The target is a DnaD domain-containing protein from Domibacillus, and the binder is an antibody Fv.

Target sequence: MTEDERKIITYVREVSTAQLVQELSDGKLLGTDLRAIGKLRLYRLPEEVKNVLLYCAKCKMSKHINYRDVYKIAARWNRLRVQTAEEAFELAKQEGCFQQQK

Starting binder: VH: QVQLVQSGAEVKKPGASVKVSCKAFGYNFDVTSMHWVRQAPGQGLEWVGWIIPVIGKTKYAQKFQGRVTMTRDTSISTAYMELSRLRSDDTAVYYCARLVLFAKKGPTSVWGQGTMVTVSS VL: DIQMTQSPSSVSASVGDRVTIACRASQDIYNNLNWYQQRPGKAPQLLIYAASNLQSGVPSRFSGSGSGTDFTLTINSLQPEDFATYYCQQYLDMPLTFGGGTKLEIK

Predicted complex (target, then binder):
Amino acid sequence: MTEDERKIITYVREVSTAQLVQELSDGKLLGTDLRAIGKLRLYRLPEEVKNVLLYCAKCKMSKHINYRDVYKIAARWNRLRVQTAEEAFELAKQEGCFQQQK
Amino acid sequence: QVQLVQSGAEVKKPGASVKVSCKAFGYNFDVTSMHWVRQAPGQGLEWVGWIIPVIGKTKYAQKFQGRVTMTRDTSISTAYMELSRLRSDDTAVYYCARLVLFAKKGPTSVWGQGTMVTVSS
Amino acid sequence: DIQMTQSPSSVSASVGDRVTIACRASQDIYNNLNWYQQRPGKAPQLLIYAASNLQSGVPSRFSGSGSGTDFTLTINSLQPEDFATYYCQQYLDMPLTFGGGTKLEIK
Repeated sequence: MTEDERKIITYVREVSTAQLVQELSDGKLLGTDLRAIGKLRLYRLPEEVKNVLLYCAKCKMSKHINYRDVYKIAARWNRLRVQTAEEAFELAKQEGCFQQQK
Repeated sequence: QVQLVQSGAEVKKPGASVKVSCKAFGYNFDVTSMHWVRQAPGQGLEWVGWIIPVIGKTKYAQKFQGRVTMTRDTSISTAYMELSRLRSDDTAVYYCARLVLFAKKGPTSVWGQGTMVTVSS
Repeated sequence: DIQMTQSPSSVSASVGDRVTIACRASQDIYNNLNWYQQRPGKAPQLLIYAASNLQSGVPSRFSGSGSGTDFTLTINSLQPEDFATYYCQQYLDMPLTFGGGTKLEIK
């Protein structure tokens, strides 16, 4: 795990999900974002794991997060019992959601 | 103990630039966003912009776009705001602030002591 | 950008009085509103977050209410230390924006 990856993991641990989405969305938090954040609570994932998922969704260069895809991944990570940001980050890398680094 | 300590007051001529520093203590500077807010004498609070050190992302209020640059040096836990092409109406106290707006356990709001920037001919 | 309109701009009141300060957002901000107190020469201090929640250490005589576009800060039984300037601030969208402030002065 690179130093840049460790910083990202620390970031996702330190912020709430709403702050993460706002900061990654150029400072905007839409009503659809708020509703989606609420719905994600139903998937029973630790907040840091949800934050990794949303960070990776943004790294796919989308202006708007595709929450349908996010929910599918959230359901799968719940079944796999993903519990930590580190576990989530490694799984996201295997699935091609990885942020490029140098 | 979380603390933000800013550089000292500055007196500048119109057209010059100013760079204000903000040194952070007692928290993980690299992963926490920093806001800059100014207040002209006798006036209200005005957001200038912010920076997330870990990913280098910035956003500036439209009126400062093209005149303000926010940077950081993570090795010394210090944020910087540089404002160029100064005008007399840029005279203000400039604050750095750690604003945790959507806090898990309630928000935190820690402000620097402020840096007076005076622009006069 | 979301404009915040705050009224009144100043209030003259006595110790023991009840004071109400209003804040209106130009669009729905749900409950994403903070209230700050600022003493002369000092940085602002957070009083109320998420429209109605008292920050730790803030006296219970302070209360916040409202949602959507209309918000109110109420101070019951004013104390000498409450004479300051108060600002509302929305945090739904950046730029973060503040109300124009309400200066609370001793009568």

The site runs from a target helix bearing Lys7, Tyr11 and Glu14, through another bearing Gln19, Gln22 and Glu23, into the loop from Asp26 to Leu29. Numbering is sequential along each chain, not by an antibody scheme. All structures and binding effects here are computed, not measured in a laboratory. Each variant is compared with its parent, the best design so far.

## Heavy T32H

Heavy Thr32, in CDR-H1, has no steady contact with the target. In prediction, T32H behaves as an improved binder. Histidine hydrogen-bonds to target Glu14, probably because it reaches farther than threonine. The change is kept.

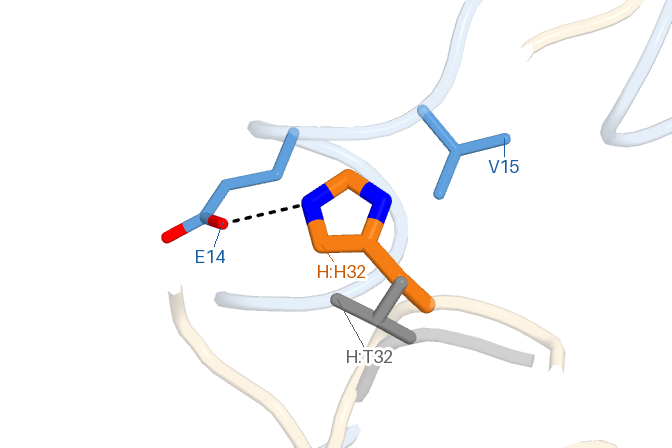
Heavy T32H, with the old side chain gray, the new one orange, and target Glu14 and Val15 blue. These views use one predicted model apiece and draw its polar contacts as dashes; only those that persist from model to model count as bonds in the text.

## Heavy K104N, light D93Y

Heavy Lys104 forms a salt bridge with target Glu47; light Asp93 touches target Lys28 and hydrogen-bonds to the Leu29 backbone. For predicted binding, the pair is neutral. Asparagine hydrogen-bonds to Glu47, while tyrosine lies along target Lys28 to Leu30. Added packing may offset weaker polar contacts. The parent stays.

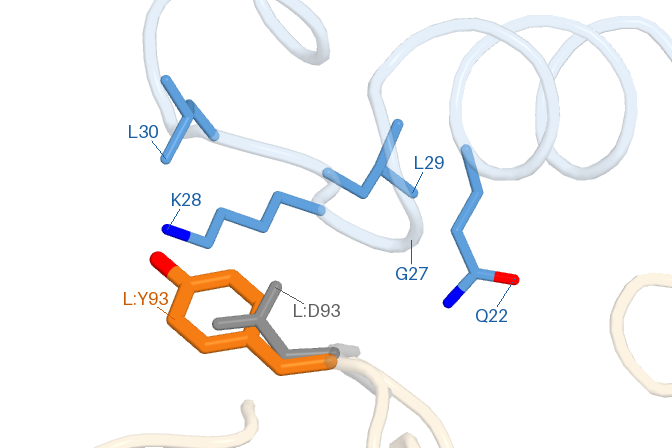
Light D93Y with target Lys28, Leu29 and Leu30.

## Light M94D

Light Met94, in CDR-L3, rests on target Gly27 and makes backbone hydrogen bonds to it and Lys28. M94D is predicted to bind far more weakly and is dropped. The Gly27 contacts survive, but heavy Lys59 loses its salt bridge to target Asp26, and light Leu92 leaves target Leu29. A new carboxylate near Asp26 may repel this loop.

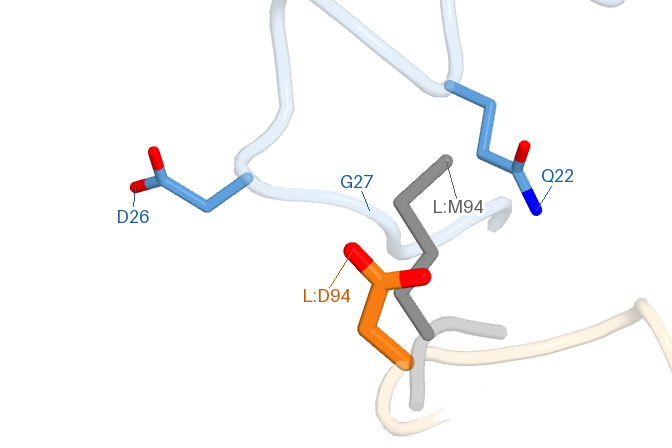
Light M94D with target Asp26 and Gly27.

## Light L92V

Light Leu92 leans on target Leu29, and its backbone hydrogen-bonds to target Gln22. Modelled binding for L92V shows parity with the parent, which stays. Valine keeps the Gln22 bond and trades packing for a backbone bond to Leu29, suggesting that a smaller side chain suffices.

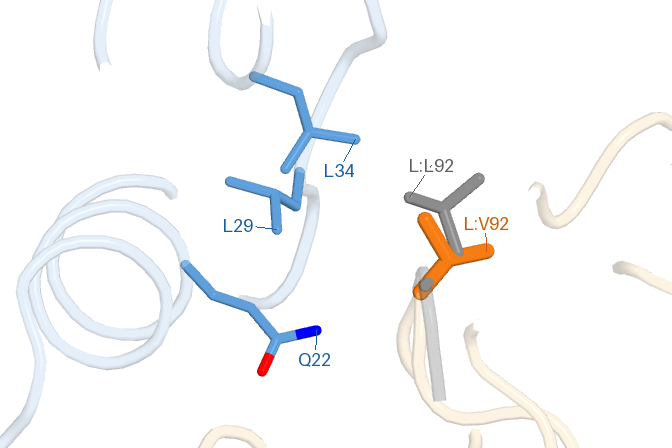
Light L92V with target Gln22, Leu29 and Leu34.

## Heavy L101T

The backbone of heavy Leu101, in CDR-H3, hydrogen-bonds to target Gln19. L101T behaves in the model as the parent's equal and is not kept. Threonine makes no steady contact, so that bond seems to contribute little.

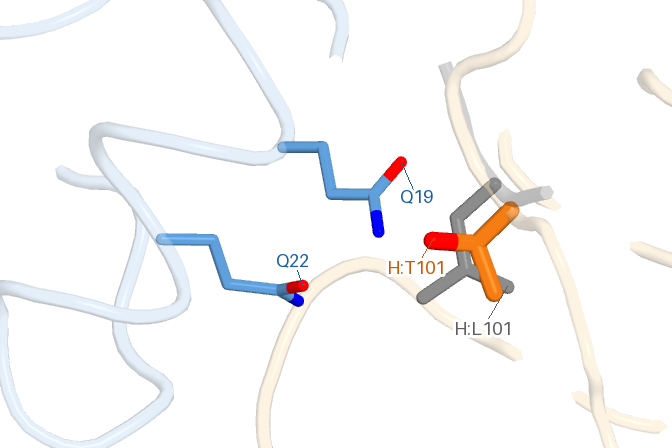
Heavy L101T with target Gln19 and Gln22.

## Heavy H32K and F102L

Heavy His32 bonds to target Glu14. Heavy Phe102 sits against target Ala18, Gln19, Gln22 and Leu29, with a backbone bond to Ser16. For predicted binding, the pair is strongly detrimental and is discarded. Lysine forms a salt bridge with Glu14, but leucine misses Leu29. Losing the phenyl ring's reach may be the cost, though neither change is isolated.

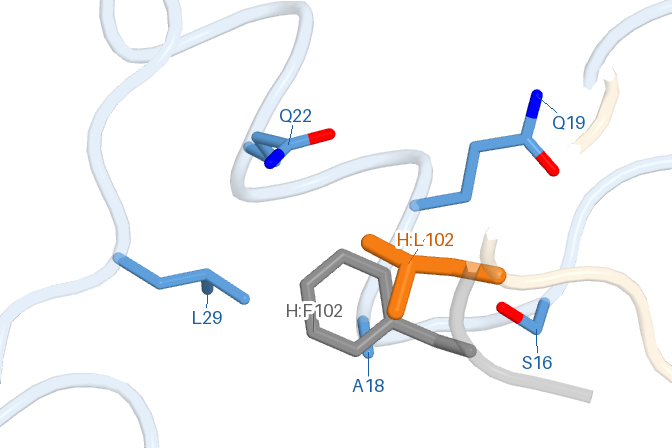
Heavy F102L with target Ala18, Gln19, Gln22 and Leu29.

## Heavy K59W and F102S

Heavy Lys59 pairs with target Asp26, and heavy Phe102 spans helix and loop. This variant is a much weaker predicted binder, so the parent stays. Tryptophan contacts Asp26 without a complementary charge, serine only grazes the target, and heavy Lys104 loses its bridge to target Glu47. New light-chain bonds to the loop apparently cannot compensate.

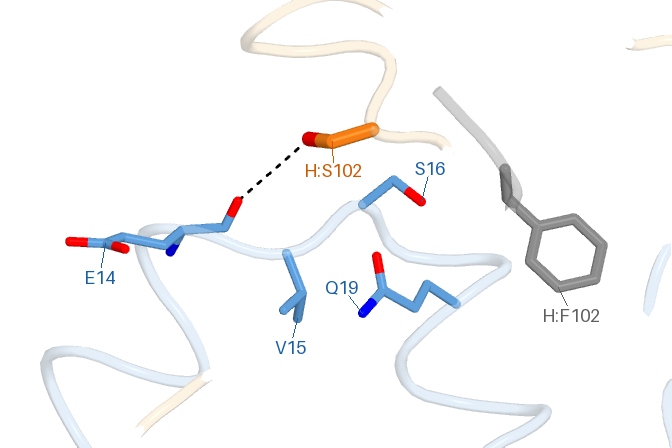
Heavy F102S, with the old binder laid onto the new pose, beside target Glu14, Val15, Ser16 and Gln19.

## Heavy F102N, light Y91V and D93E

Heavy Phe102 and light Asp93 both contact target Leu29, while the light Tyr91 backbone bonds to target Gln22. Computed binding shows a loss relative to the parent, which stays. Asparagine and the valine backbone both bond to Gln22, but neither asparagine nor glutamate holds Leu29, and heavy Lys59 loses its salt bridge. A looser grip on the loop is a plausible cause.

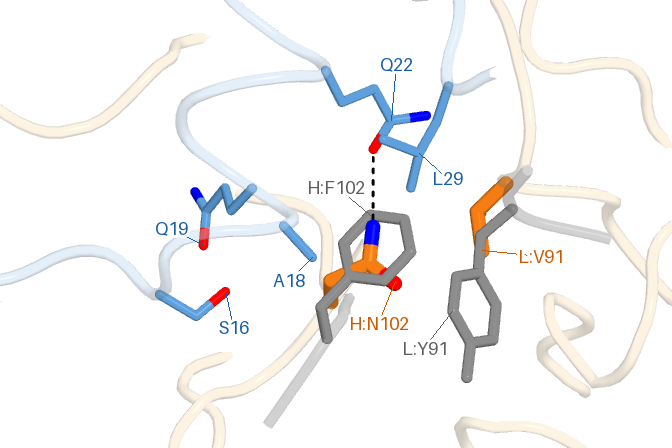
Heavy F102N and light Y91V with target Gln19, Gln22 and Leu29.

## Heavy D30E, light D93N

Heavy Asp30 has no steady contact; light Asp93 meets target Lys28 and the Leu29 backbone. The variant behaves as an improved binder in prediction and becomes the parent. Glutamate forms a salt bridge with target Lys7, while asparagine preserves the loop contacts. The longer acid may explain the gain, but either change could contribute.

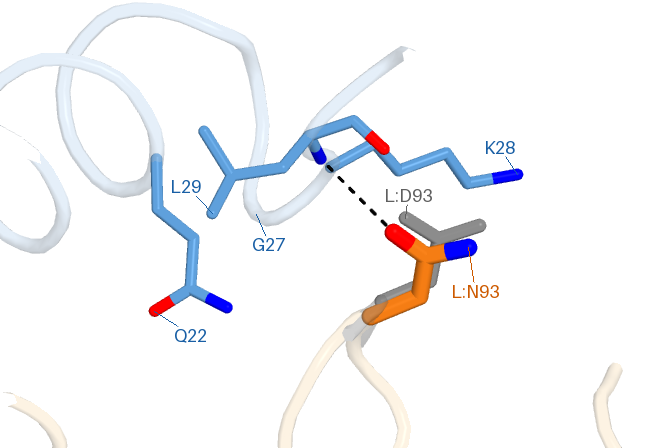
Light D93N with target Gly27, Lys28 and Leu29.

## Heavy S33R, I52K and V54L

Heavy Ser33 hydrogen-bonds to target Glu23, heavy Ile52 rests against it, and heavy Val54 touches target Tyr11. For modelled binding, the set is severely detrimental and is dropped. Both new cations pair with Glu23, and leucine meets target Lys7. However, heavy His32 loses target Glu14 and heavy Trp50 loses Glu23, suggesting that the longer side chains disturb the fit.

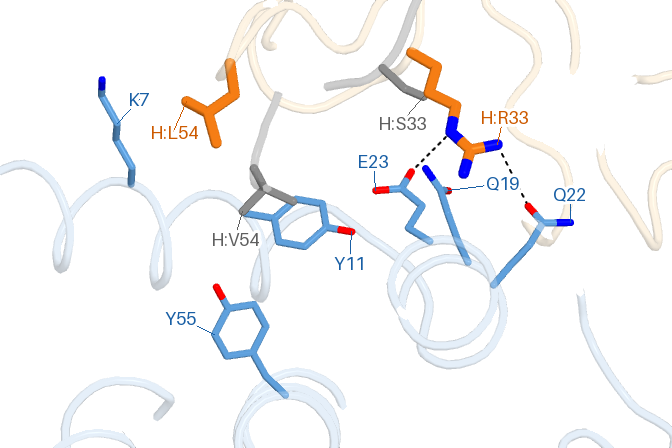
Heavy S33R and V54L with target Lys7, Tyr11, Gln22 and Glu23.

## Heavy I55L, G56D and V100E

Heavy Ile55 grazes target Glu23 and Leu24, heavy Gly56 has no steady contact, and heavy Val100 brushes target Gln19. The variant is a stronger predicted binder, and all three changes carry forward. Leucine settles against target Tyr11, Glu23 and Leu24, and the backbones of heavy Leu99 and Leu101 bond to Gln19. Better packing is a likely reason; the new acids make little or no contact but could act indirectly.

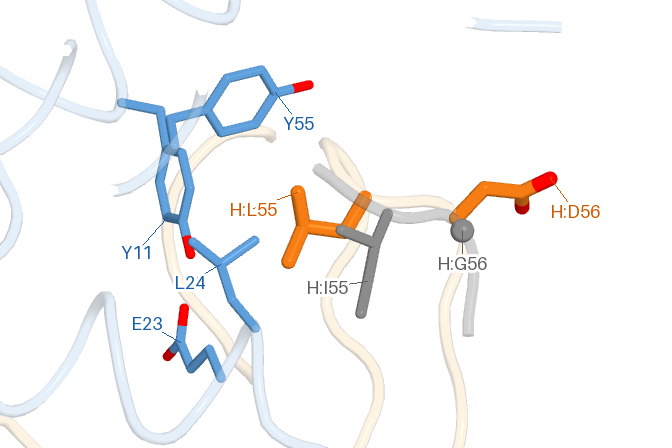
Heavy I55L and G56D with target Tyr11, Glu23 and Leu24.

## Light Y91F

Light Tyr91 bonds to target Gln22 through its backbone. Predicted binding for Y91F is level with the parent, which stays. That bond persists, although heavy Leu99 loses its bond to target Gln19. The hydroxyl appears dispensable.

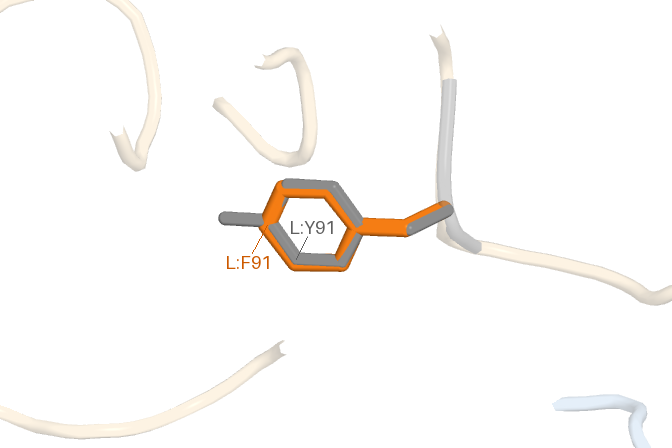
Light Y91F, with no target residue close enough to draw.

## Heavy N28R and I52H

Heavy Asn28 hydrogen-bonds to target Glu14, and heavy Ile52 touches target Glu23. The variant behaves as an equivalent binder in the model and is not kept. Arginine pairs with Glu14; histidine bonds to Glu23 and touches target Tyr11. Heavy Glu30 loses its bridge to target Lys7, so gains and losses may cancel.

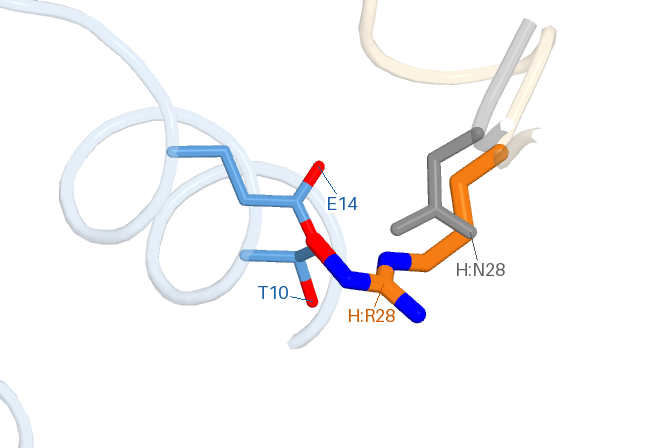
Heavy N28R with target Thr10 and Glu14.

## Heavy I52T and V54I, light Y91R

Heavy Ile52 contacts target Glu23, heavy Val54 meets target Lys7 and Tyr11, and light Tyr91 bonds to target Gln22. For computed binding, the set is neutral, and the parent stays. Threonine keeps Glu23, isoleucine adds target Ile8, and arginine adds a bond to Gln22. Heavy Leu55 loses its packing, perhaps offsetting these additions.

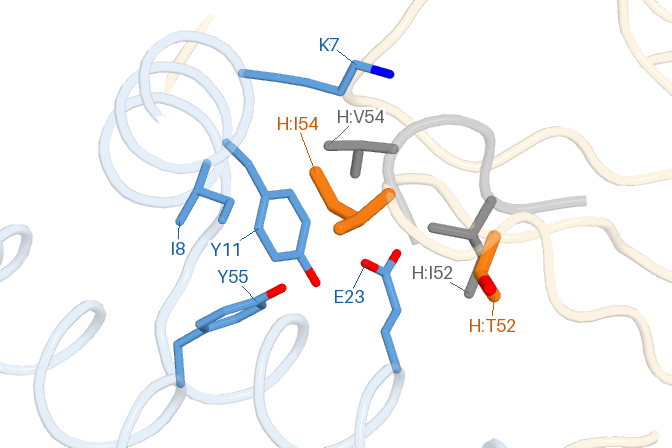
Heavy V54I and I52T with target Lys7, Ile8, Tyr11 and Glu23.

## Heavy N28D, V54F and K104E

Heavy Asn28 bonds to target Glu14, heavy Val54 touches target Lys7 and Tyr11, and heavy Lys104 now lies near the like-charged target Arg41. The variant is predicted to bind as well as the parent and is not kept. Phenylalanine adds target Ile8 and glutamate removes the like-charge pairing, but aspartate creates another with Glu14. These effects may balance.

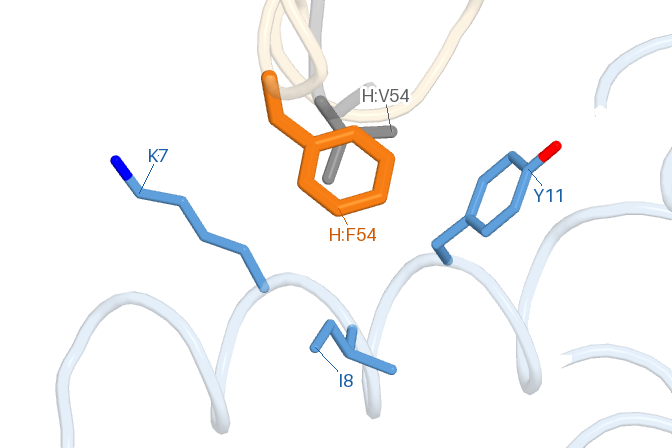
Heavy V54F with target Lys7, Ile8 and Tyr11.

## The resulting design

The best design carries heavy D30E, T32H, I55L, G56D and V100E with light D93N. It is predicted to bind far better than the start, with a confidently modelled interface.

Final binder: VH: QVQLVQSGAEVKKPGASVKVSCKAFGYNFEVHSMHWVRQAPGQGLEWVGWIIPVLDKTKYAQKFQGRVTMTRDTSISTAYMELSRLRSDDTAVYYCARLELFAKKGPTSVWGQGTMVTVSS VL: DIQMTQSPSSVSASVGDRVTIACRASQDIYNNLNWYQQRPGKAPQLLIYAASNLQSGVPSRFSGSGSGTDFTLTINSLQPEDFATYYCQQYLNMPLTFGGGTKLEIK

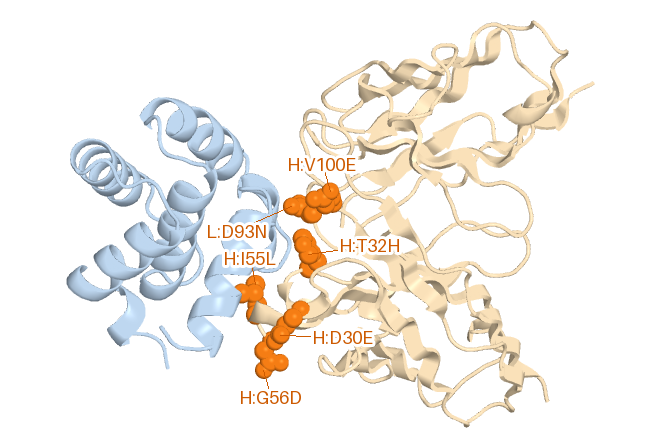
The final complex, with the target pale blue, the binder pale orange and changed side chains as orange spheres.

Along the target's first helix, the predictions favor polar side chains long enough to reach its charges: heavy His32 for target Glu14, the only gain isolated to one change, and probably heavy Glu30 for target Lys7. They also favor hydrophobic residues at heavy 54 and 55 around target Tyr11, and aromatic heavy Phe102 spanning target Ala18 to Leu29. Every variant replacing that phenylalanine fares worse, though each carries other changes.

At the target loop, the favored arrangement pairs heavy Lys59 with target Asp26 and keeps light Met94 against target Gly27. Light 91 and 92 bond through their backbones and tolerate some substitution. The predictions argue against aspartate at light 94 and against crowding target Glu23 with long cations, where small heavy Ser33 already bonds. A new salt bridge is not expected to help if it costs established contacts.